User: The target is CoA pyrophosphatase: MSLGSLKARLIERLHSPESWRPDADAERSDFDLNPGLTPDGKPLKPAAVLVPVIAHADGATVLLTRRADTLTSHSGQIAFPGGRHEAGETAVQTALREANEEVGLDPAAVEVLGIMPAYRTGTGFLITPVIGWIAAAPELTAQDGEVADIFEVPWDFLMNVANHQRGHMDPPEGPRRWFWAMPFENRYIWGVTAGMIRALHDRLYEDVPDPEAAAAEDAA

The starting nanobody, numbered sequentially like the target: QWQLVESGGGLVQAGGSLRLSCTASGFTFSSYVMGWYRQTAGNEREWVAWIDTDGITTYADSVKGRFTISRDNAKNTVYLQMNSLKPEDTAVYYCAARYLDVETGSQKEYWGQGTPVTVSS

Modelled complex:
């Protein structure tokens, strides 16, 4: 898919940023793969992330971070730039502010194409993914103490369901937890981040032929 | 304090075999996904194989059919049996342990110091 066709598809399939509401119902969640779990009734904490699509001449990539460890015993999660809203912010304002703070991404370099429906985490957040288009490789700086690493993953890798694995972990108490995982080189993209990527894939390509059927046809 | 200690690397002729071992201490081994990675000079570390807490294995395409990962939870040890070795398998091989905290979204990763493998033609 050309960069122009990808951009047009994003604009066509995403919601307008003006449609955002802080109390919108979640469409997708960490419970998608855990139908036996019951979400608690506590109020969800609104948040937003930026999904930064970088339009390189040789193919689009998605920018991700590895969170810094706040203490010596923890490793960082792979995540989109993002966080909780400050007073009076829209989802777009939050996503752009957090990306600027965490990775030094200039808000003026980002063309917001739209938003995804909210994603509910198992940890009590309601996250609005904001899709941003970046026409040229940006200048980036990892925020000391918050971001350990900044990296890019090819769009075609993330949108190929053959790379979407089901993972699990057994917590010390409670039932087994299932999640999407998308291992890329030495990066383990999983949980909330992988779930949002899967939700984006489904929104963009749900009416496209099943990649498994296409792969079987190629093998035949 | 946690520890991962790899062993079994060395020099081998193309077509030969090696078995790598990695012994863990200082954490609950059976709760971690174990893996092998490798790194050649000037390149990023690349994933080779995983084995999850149930013993389900996954392999990189470049090693499927030649490498076998296994684990022995009673010995806190993960293995990589490498058969039909090629010169392009020459690398430093790293043992990795990964715990994914589904309650907080955090992850813990532990890495060994690596064991070099050289495959000569």
């Amino acid at each position: 898919m050309s960069l122009g066709s990808l951009k047009a598809r994003l604009i066509e399939r995403l919601h307008s940023p003006e449609s955002w509401r802080p109390d919108a119902d979640a469409e997708r969640s960490d419970f998608d793969l855990n139908p036996g779990l019951t979400p608690d009734g506590k109020p969800l904490k609104p948040a937003a992330v930026l999904v930064p699509v970088i339009a390189h001449a040789d193919g689009a990539t998605v920018l991700l971070t590895r969170r810094a460890d706040t203490l010596t015993s923890h490793s960082g999660q792979i995540a989109f730039p993002g966080g909780r809203h400050e007073a009076g912010e829209t989802a777009v304002q939050t996503a752009l502010r957090e990306a600027n703070e965490e990775v030094g991404l200039d808000p003026a370099a980002v063309e917001v194409l739209g938003i995804m429906p909210a994603y509910r985490t198992g940890t009590g957040f309601l996250i609005t993914p904001v899709i941003g288009w970046i026409a040229a490789a940006p200048e980036l700086t990892a925020q000391d103490g918050e971001v350990a690493d900044i990296f890019e993953v090819p769009w075609d890798f993330l949108m190929n369901v053959a790379n979407h694995q089901r993972g699990h972990m057994d917590p010390p108490e409670g039932p087994r937890r299932w999640f999407w995982a998308m291992p890329f080189e030495n990066r383990y993209i999983w949980g909330v981040t992988a779930g949002m990527i899967r939700a984006l894939h489904d929104r963009l390509y749900e009416d496209v032929p099943d990649p498994e059927a296409a792969a079987a046809e190629d093998a035949a | 304090q946690w520890q991962l200690v790899e062993s079994g690397g060395g020099l081998v002729q193309a077509g030969g075999s090696l078995r790598l071992s990695c012994t863990a201490s200082g954490f609950t081994f059976s709760s971690y996904v174990m893996g092998w990675y490798r790194q050649t000079a000037g390149n990023e570390r690349e994933w080779v194989a995983w084995i999850d807490t149930d013993g389900i294995t996954t392999y990189a395409d470049s090693v499927k059919g030649r490498f076998t990962i296994s684990r022995d939870n009673a010995k806190n040890t993960v293995y990589l049996q490498m058969n039909s070795l090629k010169p392009e398998d020459t690398a430093v091989y790293y043992c990795a342990a990964r715990y994914l905290d589904v309650e907080t979204g955090s992850q813990k990763e532990y890495w060994g110091q690596g064991t070099p493998v050289t495959v000569s033609s």

All structures and outcomes here are computed predictions, untested by experiment.

In the binder, Ser31 grazes target Met169, while Val102 rests against target Met169, Pro171, Arg177, Phe179 and Trp190. What do Ser31→Phe and Val102→Thr do?

Expert: Together they are predicted to weaken binding greatly, leaving no reliable pose. A hydroxyl may suit valine's largely nonpolar surroundings poorly, but either replacement could be responsible.

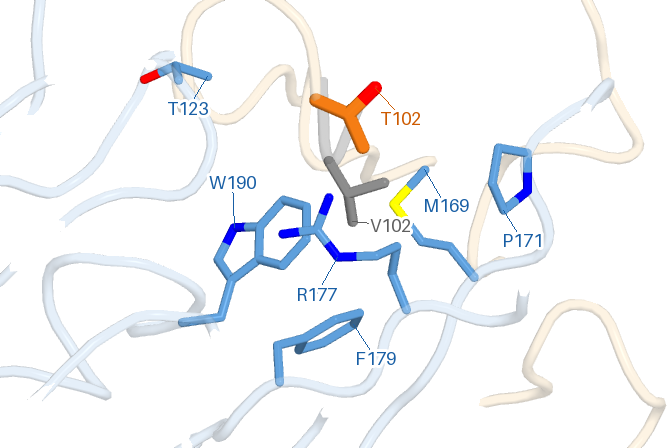
Val102→Thr, old side chain gray and new orange, with target residues including Met169, Phe179 and Trp190 in blue. Dashes in these pictures mark polar contacts in a single prediction; the text goes by what most predictions agree on, which may be fewer bonds.

User: Asp54 in CDR2 hydrogen-bonds to target His168 and forms a salt bridge with Arg176. What about Asp54→Trp?

Expert: The score is about level, so Asp54 stays. Tryptophan lies against target Gly167, His168, Phe179, Ala181 and Tyr188, and this packing may offset the lost polar bonds.

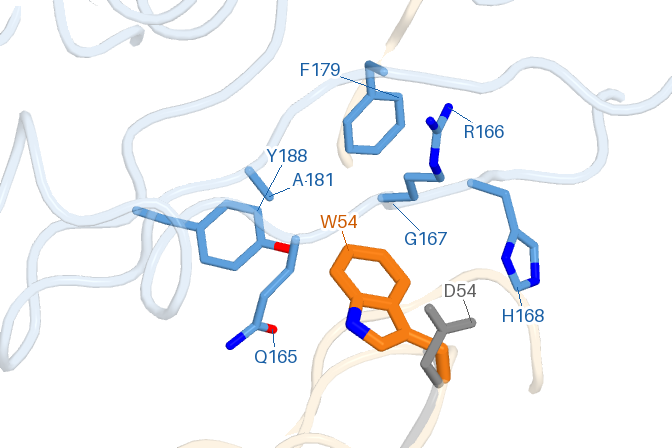
Asp54→Trp near target His168, Phe179 and Tyr188, with the old binder laid onto the new pose.

User: Binder Thr58 brushes target Gln165, and the backbone of binder Gly105 hydrogen-bonds to target Gln77. How do Thr58→Leu and Gly105→Glu fare?

Expert: This candidate is inferior by the score. Leucine packs against Gln165; glutamate keeps the backbone bond, hydrogen-bonds to target Thr123 and touches Val192. It also approaches target Asp30, where repulsion may outweigh those gains.

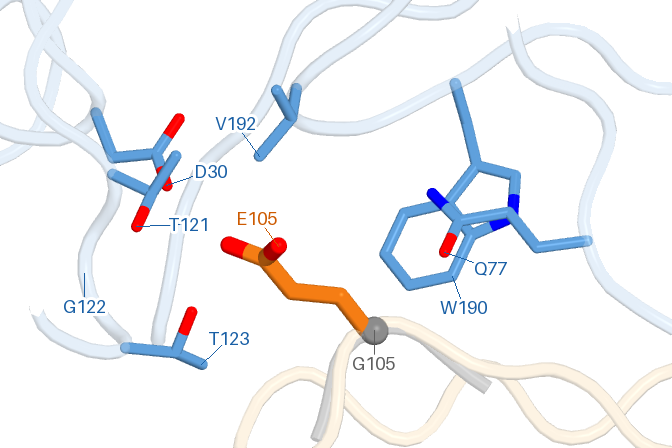
Gly105→Glu near target Asp30, Gln77, Thr123 and Val192.

User: What about Asp54→Ser with Val102→Met, changing the partners of target His168 and Arg176 and of the patch around Phe179?

Expert: Predicted binding weakens sharply, and the binder cannot be placed with confidence. Serine gives up the salt bridge and methionine may crowd the patch, though the pair does not separate these effects.

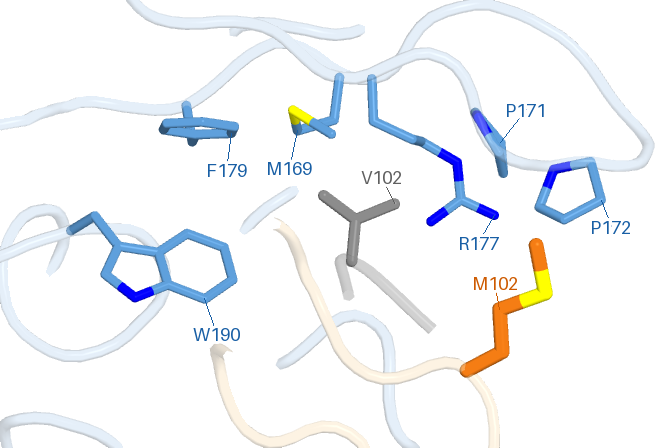
Val102→Met, laid onto the earlier pose, near target Met169, Phe179 and Trp190.

User: In CDR3, Asp101 skims target Trp190. Binder Gln107 packs against target Gly76 and Trp190, hydrogen-bonds to the latter, and pairs backbones with Ser75. What of Asp101→Phe with Gln107→Ser?

Expert: The pair is far inferior by the score and yields no dependable pose. Serine may be too short to keep glutamine's contacts, though phenylalanine could also disturb the loop.

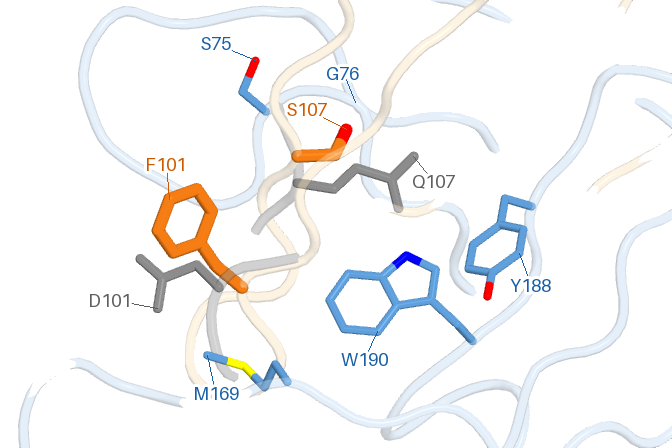
Gln107→Ser and Asp101→Phe near target Ser75, Gly76 and Trp190.

User: Leu100 in CDR3 nestles among target Met169, Phe179, Tyr188 and Trp190. And Leu100→Phe?

Expert: That alone is predicted to weaken binding severely, with no trustworthy pose. Both residues are hydrophobic, so the site probably selects for size and shape.

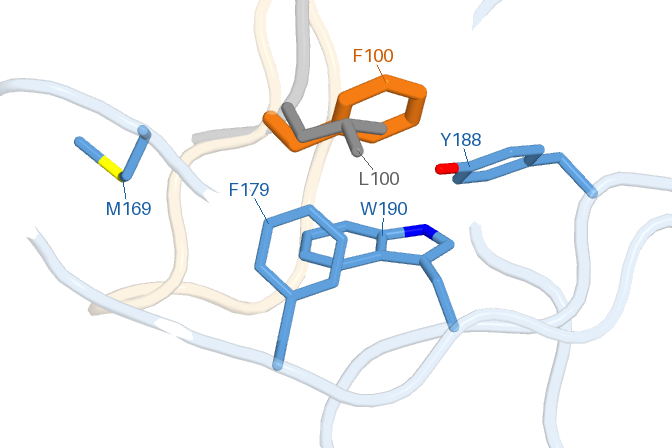
Leu100→Phe among target Met169, Phe179, Tyr188 and Trp190.

User: Arg98 in CDR3 leans on target Tyr188. What does Arg98→Ile do?

Expert: The score hardly moves, and Arg98 is retained. Isoleucine makes no steady target contact, suggesting that arginine's packing contributes little here.

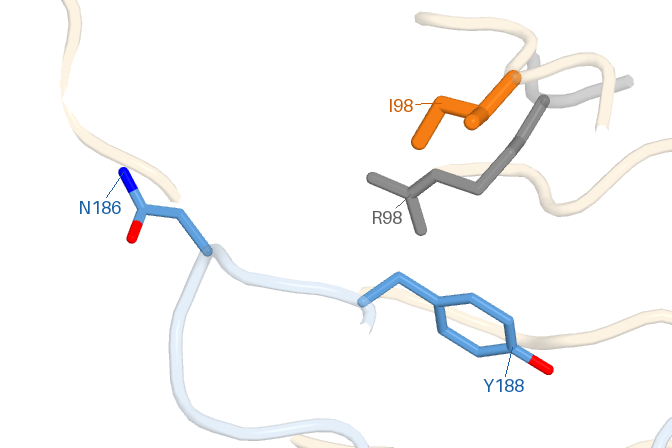
Arg98→Ile near target Asn186 and Tyr188.

User: And Arg98→Leu with Leu100→Pro, where both old residues touch target Tyr188?

Expert: By the score this is much inferior, and its placement is uncertain. Since position 98 tolerates isoleucine, proline is the likelier cause: it shortens the side chain's reach and constrains the backbone.

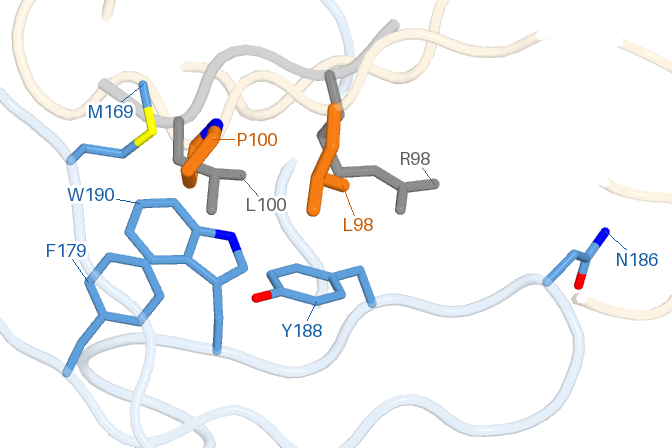
Leu100→Pro and Arg98→Leu, laid onto the earlier pose, near target Phe179, Tyr188 and Trp190.

User: Ser106 in CDR3 only grazes target Trp190. How about Ser106→Glu?

Expert: It is predicted to weaken binding. Glutamate meets target Thr123 and the pose shifts. CDR1 gains contacts with target Asp170 and Pro172, but binder Asp54 loses its bond to His168, and binder Leu100 leaves Phe179 and Tyr188. Those losses plausibly dominate.

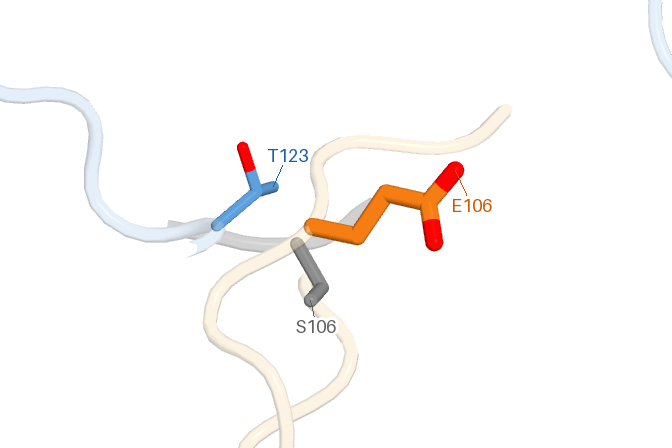
Ser106→Glu beside target Thr123, with the old binder laid onto the new pose.

User: What does Asp54→Ser do by itself, given aspartate's bonds to target His168 and Arg176?

Expert: Modelled binding weakens greatly, with no reliable pose. Serine probably loses the charge pairing without the compensating surface that tryptophan offers.

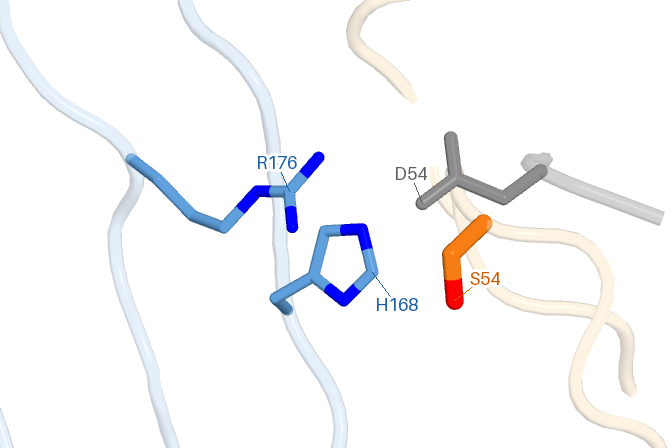
Asp54→Ser near target His168 and Arg176.

User: Tyr99 in CDR3 rests on target Met169. What about Tyr99→Phe?

Expert: It is far inferior by the score, so the start remains the best design so far. No convincing pose emerges. The hydroxyl seems to matter, but the contacts do not explain why.

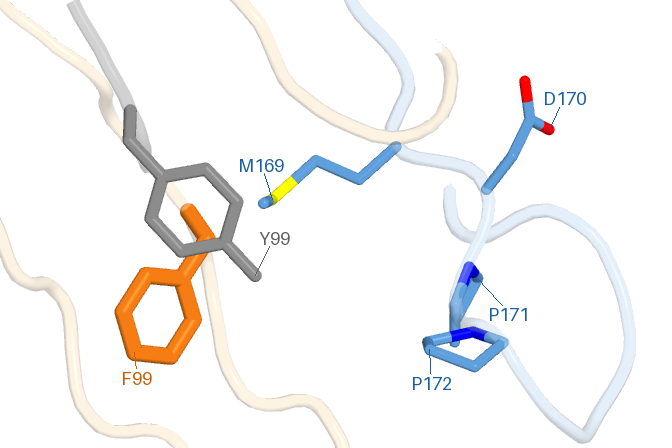
Tyr99→Phe near target Met169, Asp170 and Pro171.

User: Ser31 in CDR1 brushes target Met169, and Lys108 in CDR3 has no lasting target contact. What do Ser31→Asn and Lys108→Arg give?

Expert: They are predicted to strengthen binding, and both carry forward. Asparagine packs against target Met169 and Asp170 and hydrogen-bonds to the Asp170 backbone, while binder Thr53 switches its bond to the backbone of target His168. Arginine has no steady contact, so the new amide is the likelier contributor, though it is not tested alone.

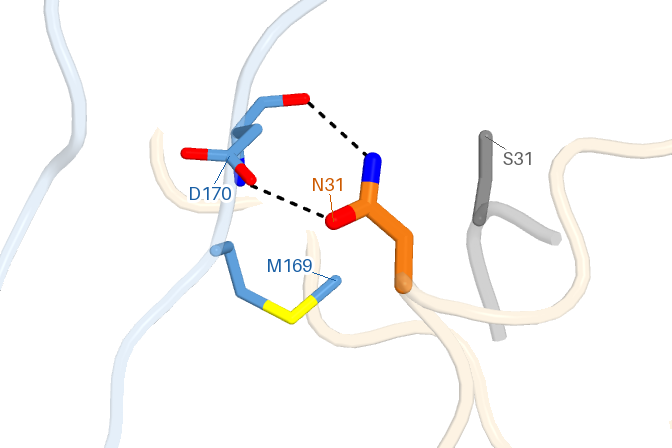
Ser31→Asn beside target Met169 and Asp170.

User: With binder Thr53 bonded to that backbone and binder Asp101 skimming target Trp190, how do Thr53→Asn and Asp101→Pro fare?

Expert: They are much inferior by the score to the best design so far, with no dependable pose. Asparagine may disrupt the bond, or proline may distort CDR3.

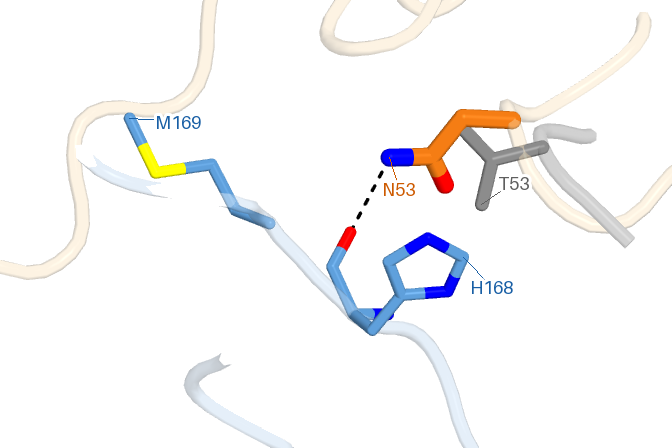
Thr53→Asn near target His168 and Met169.

User: Binder Ser106 now touches target His74 and Ser75 and hydrogen-bonds to their backbones. What about Ser106→Leu?

Expert: Binding is expected to weaken drastically, and the pose is unresolved. Leucine's side chain cannot make those bonds. As glutamate also fares poorly, a small residue probably fits best.

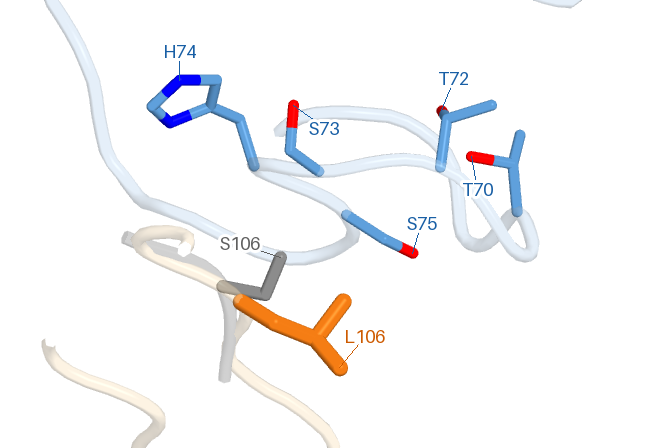
Ser106→Leu near target Ser73, His74 and Ser75.

User: Binder Asp54 now bonds only to target His168, and binder Gly105 lightly touches target His74, Gln77, Thr123 and Trp190. What of Asp54→Ser with Gly105→Gln?

Expert: This candidate is superior by the score and becomes the best design so far. Glutamine packs against target His74, Trp190 and Val192 and hydrogen-bonds to the Val192 backbone. Serine merely brushes target Arg166, Gly167 and His168, and binder Leu100 loses contact with Met169.

Glutamine may fill space without glutamate's repulsion. Serine, harmful earlier, may cost less now that the Arg176 salt bridge is already absent.

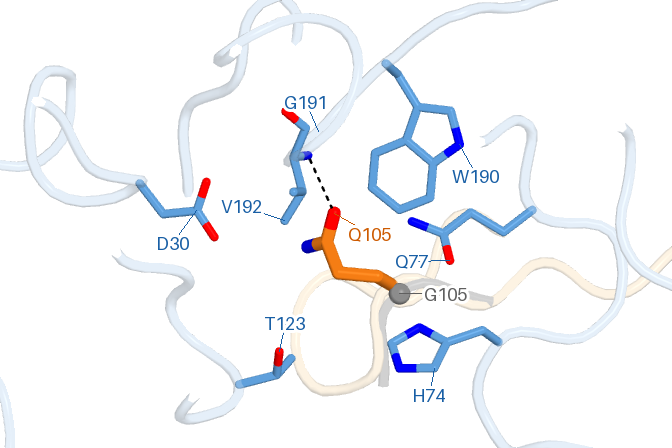
Gly105→Gln near target His74, Trp190 and Val192.

User: The backbone of binder Thr104 hydrogen-bonds to target His74, while binder Gln107 bonds to target Ser75, Gly76 and Trp190. What do Thr104→Leu and Gln107→Thr do?

Expert: Predicted binding is essentially unchanged, and neither is kept. Leucine grazes target Thr123, threonine hydrogen-bonds to target Gln77 and Trp190, and binder Gln105 shifts its packing from Trp190 to Thr123. It looks like an even trade.

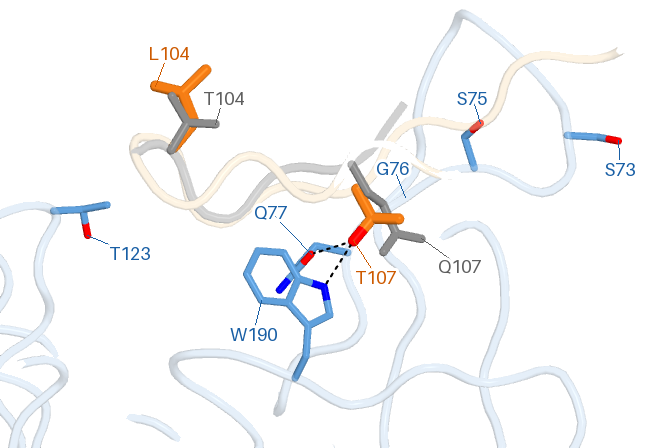
Gln107→Thr and Thr104→Leu near target Gln77, Thr123 and Trp190.

User: Asp52 in CDR2 packs against target Tyr188 and hydrogen-bonds to it. And Asp52→Asn?

Expert: This replacement is predicted to strengthen binding greatly, and it is kept. Asparagine only brushes target Gln165, Arg166, Gly167 and Tyr188. Elsewhere, binder Tyr37 and Arg98 gain packing against target Asn186 and Tyr188 respectively, and binder Thr58 bonds to Gln165. Binder Asn31 and Gln105 lose their packing with target Met169 and Trp190, and binder Gln107 its backbone bond to Ser75.

Removing a charge that is costly to bury may let the interface resettle, but the contacts alone do not explain so large a gain.

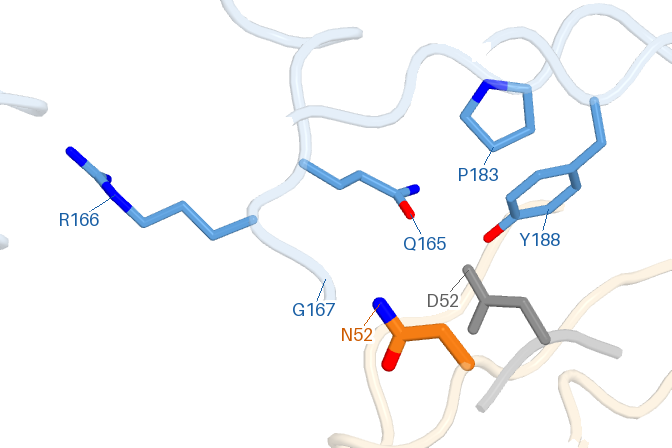
Asp52→Asn near target Gln165, Arg166, Gly167 and Tyr188.

User: Which design is best overall, and what does this target want?

Expert: The best carries Ser31→Asn, Asp52→Asn, Asp54→Ser, Gly105→Gln and Lys108→Arg. It is far superior to the start by the score, with a confidently predicted interface.

Its sequence: QWQLVESGGGLVQAGGSLRLSCTASGFTFSNYVMGWYRQTAGNEREWVAWINTSGITTYADSVKGRFTISRDNAKNTVYLQMNSLKPEDTAVYYCAARYLDVETQSQREYWGQGTPVTVSS

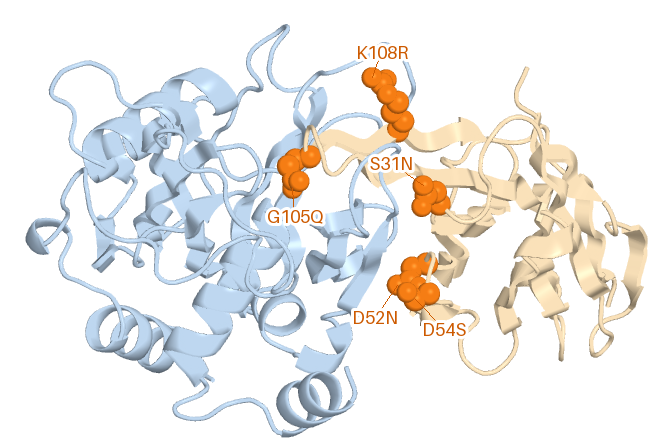
The final complex, target pale blue and binder pale orange, with side chains that differ from the start as orange spheres.

The predictions favor an aliphatic CDR3 core, with Leu100 and Val102 against the target strand surface formed by Met169, Phe179, Tyr188 and Trp190. Beside them, binder Tyr99 keeps its hydroxyl, binder Glu103 pairs with target Arg177, and binder Val33 and Trp50 also cover Tyr188.

Around that core, they favor neutral polar side chains on the binder. Asn52 has the clearest support. Asn31 and Gln105, each introduced alongside another replacement, reach the target backbone at Asp170 and Val192. Binder Thr53, Ser106 and Gln107 add hydrogen bonds, while serine at position 54 depends on context.

They disfavor a ring or proline at binder position 100, larger residues at 106, probably a negative charge at 105 near target Asp30, and giving up a salt bridge with nothing in return.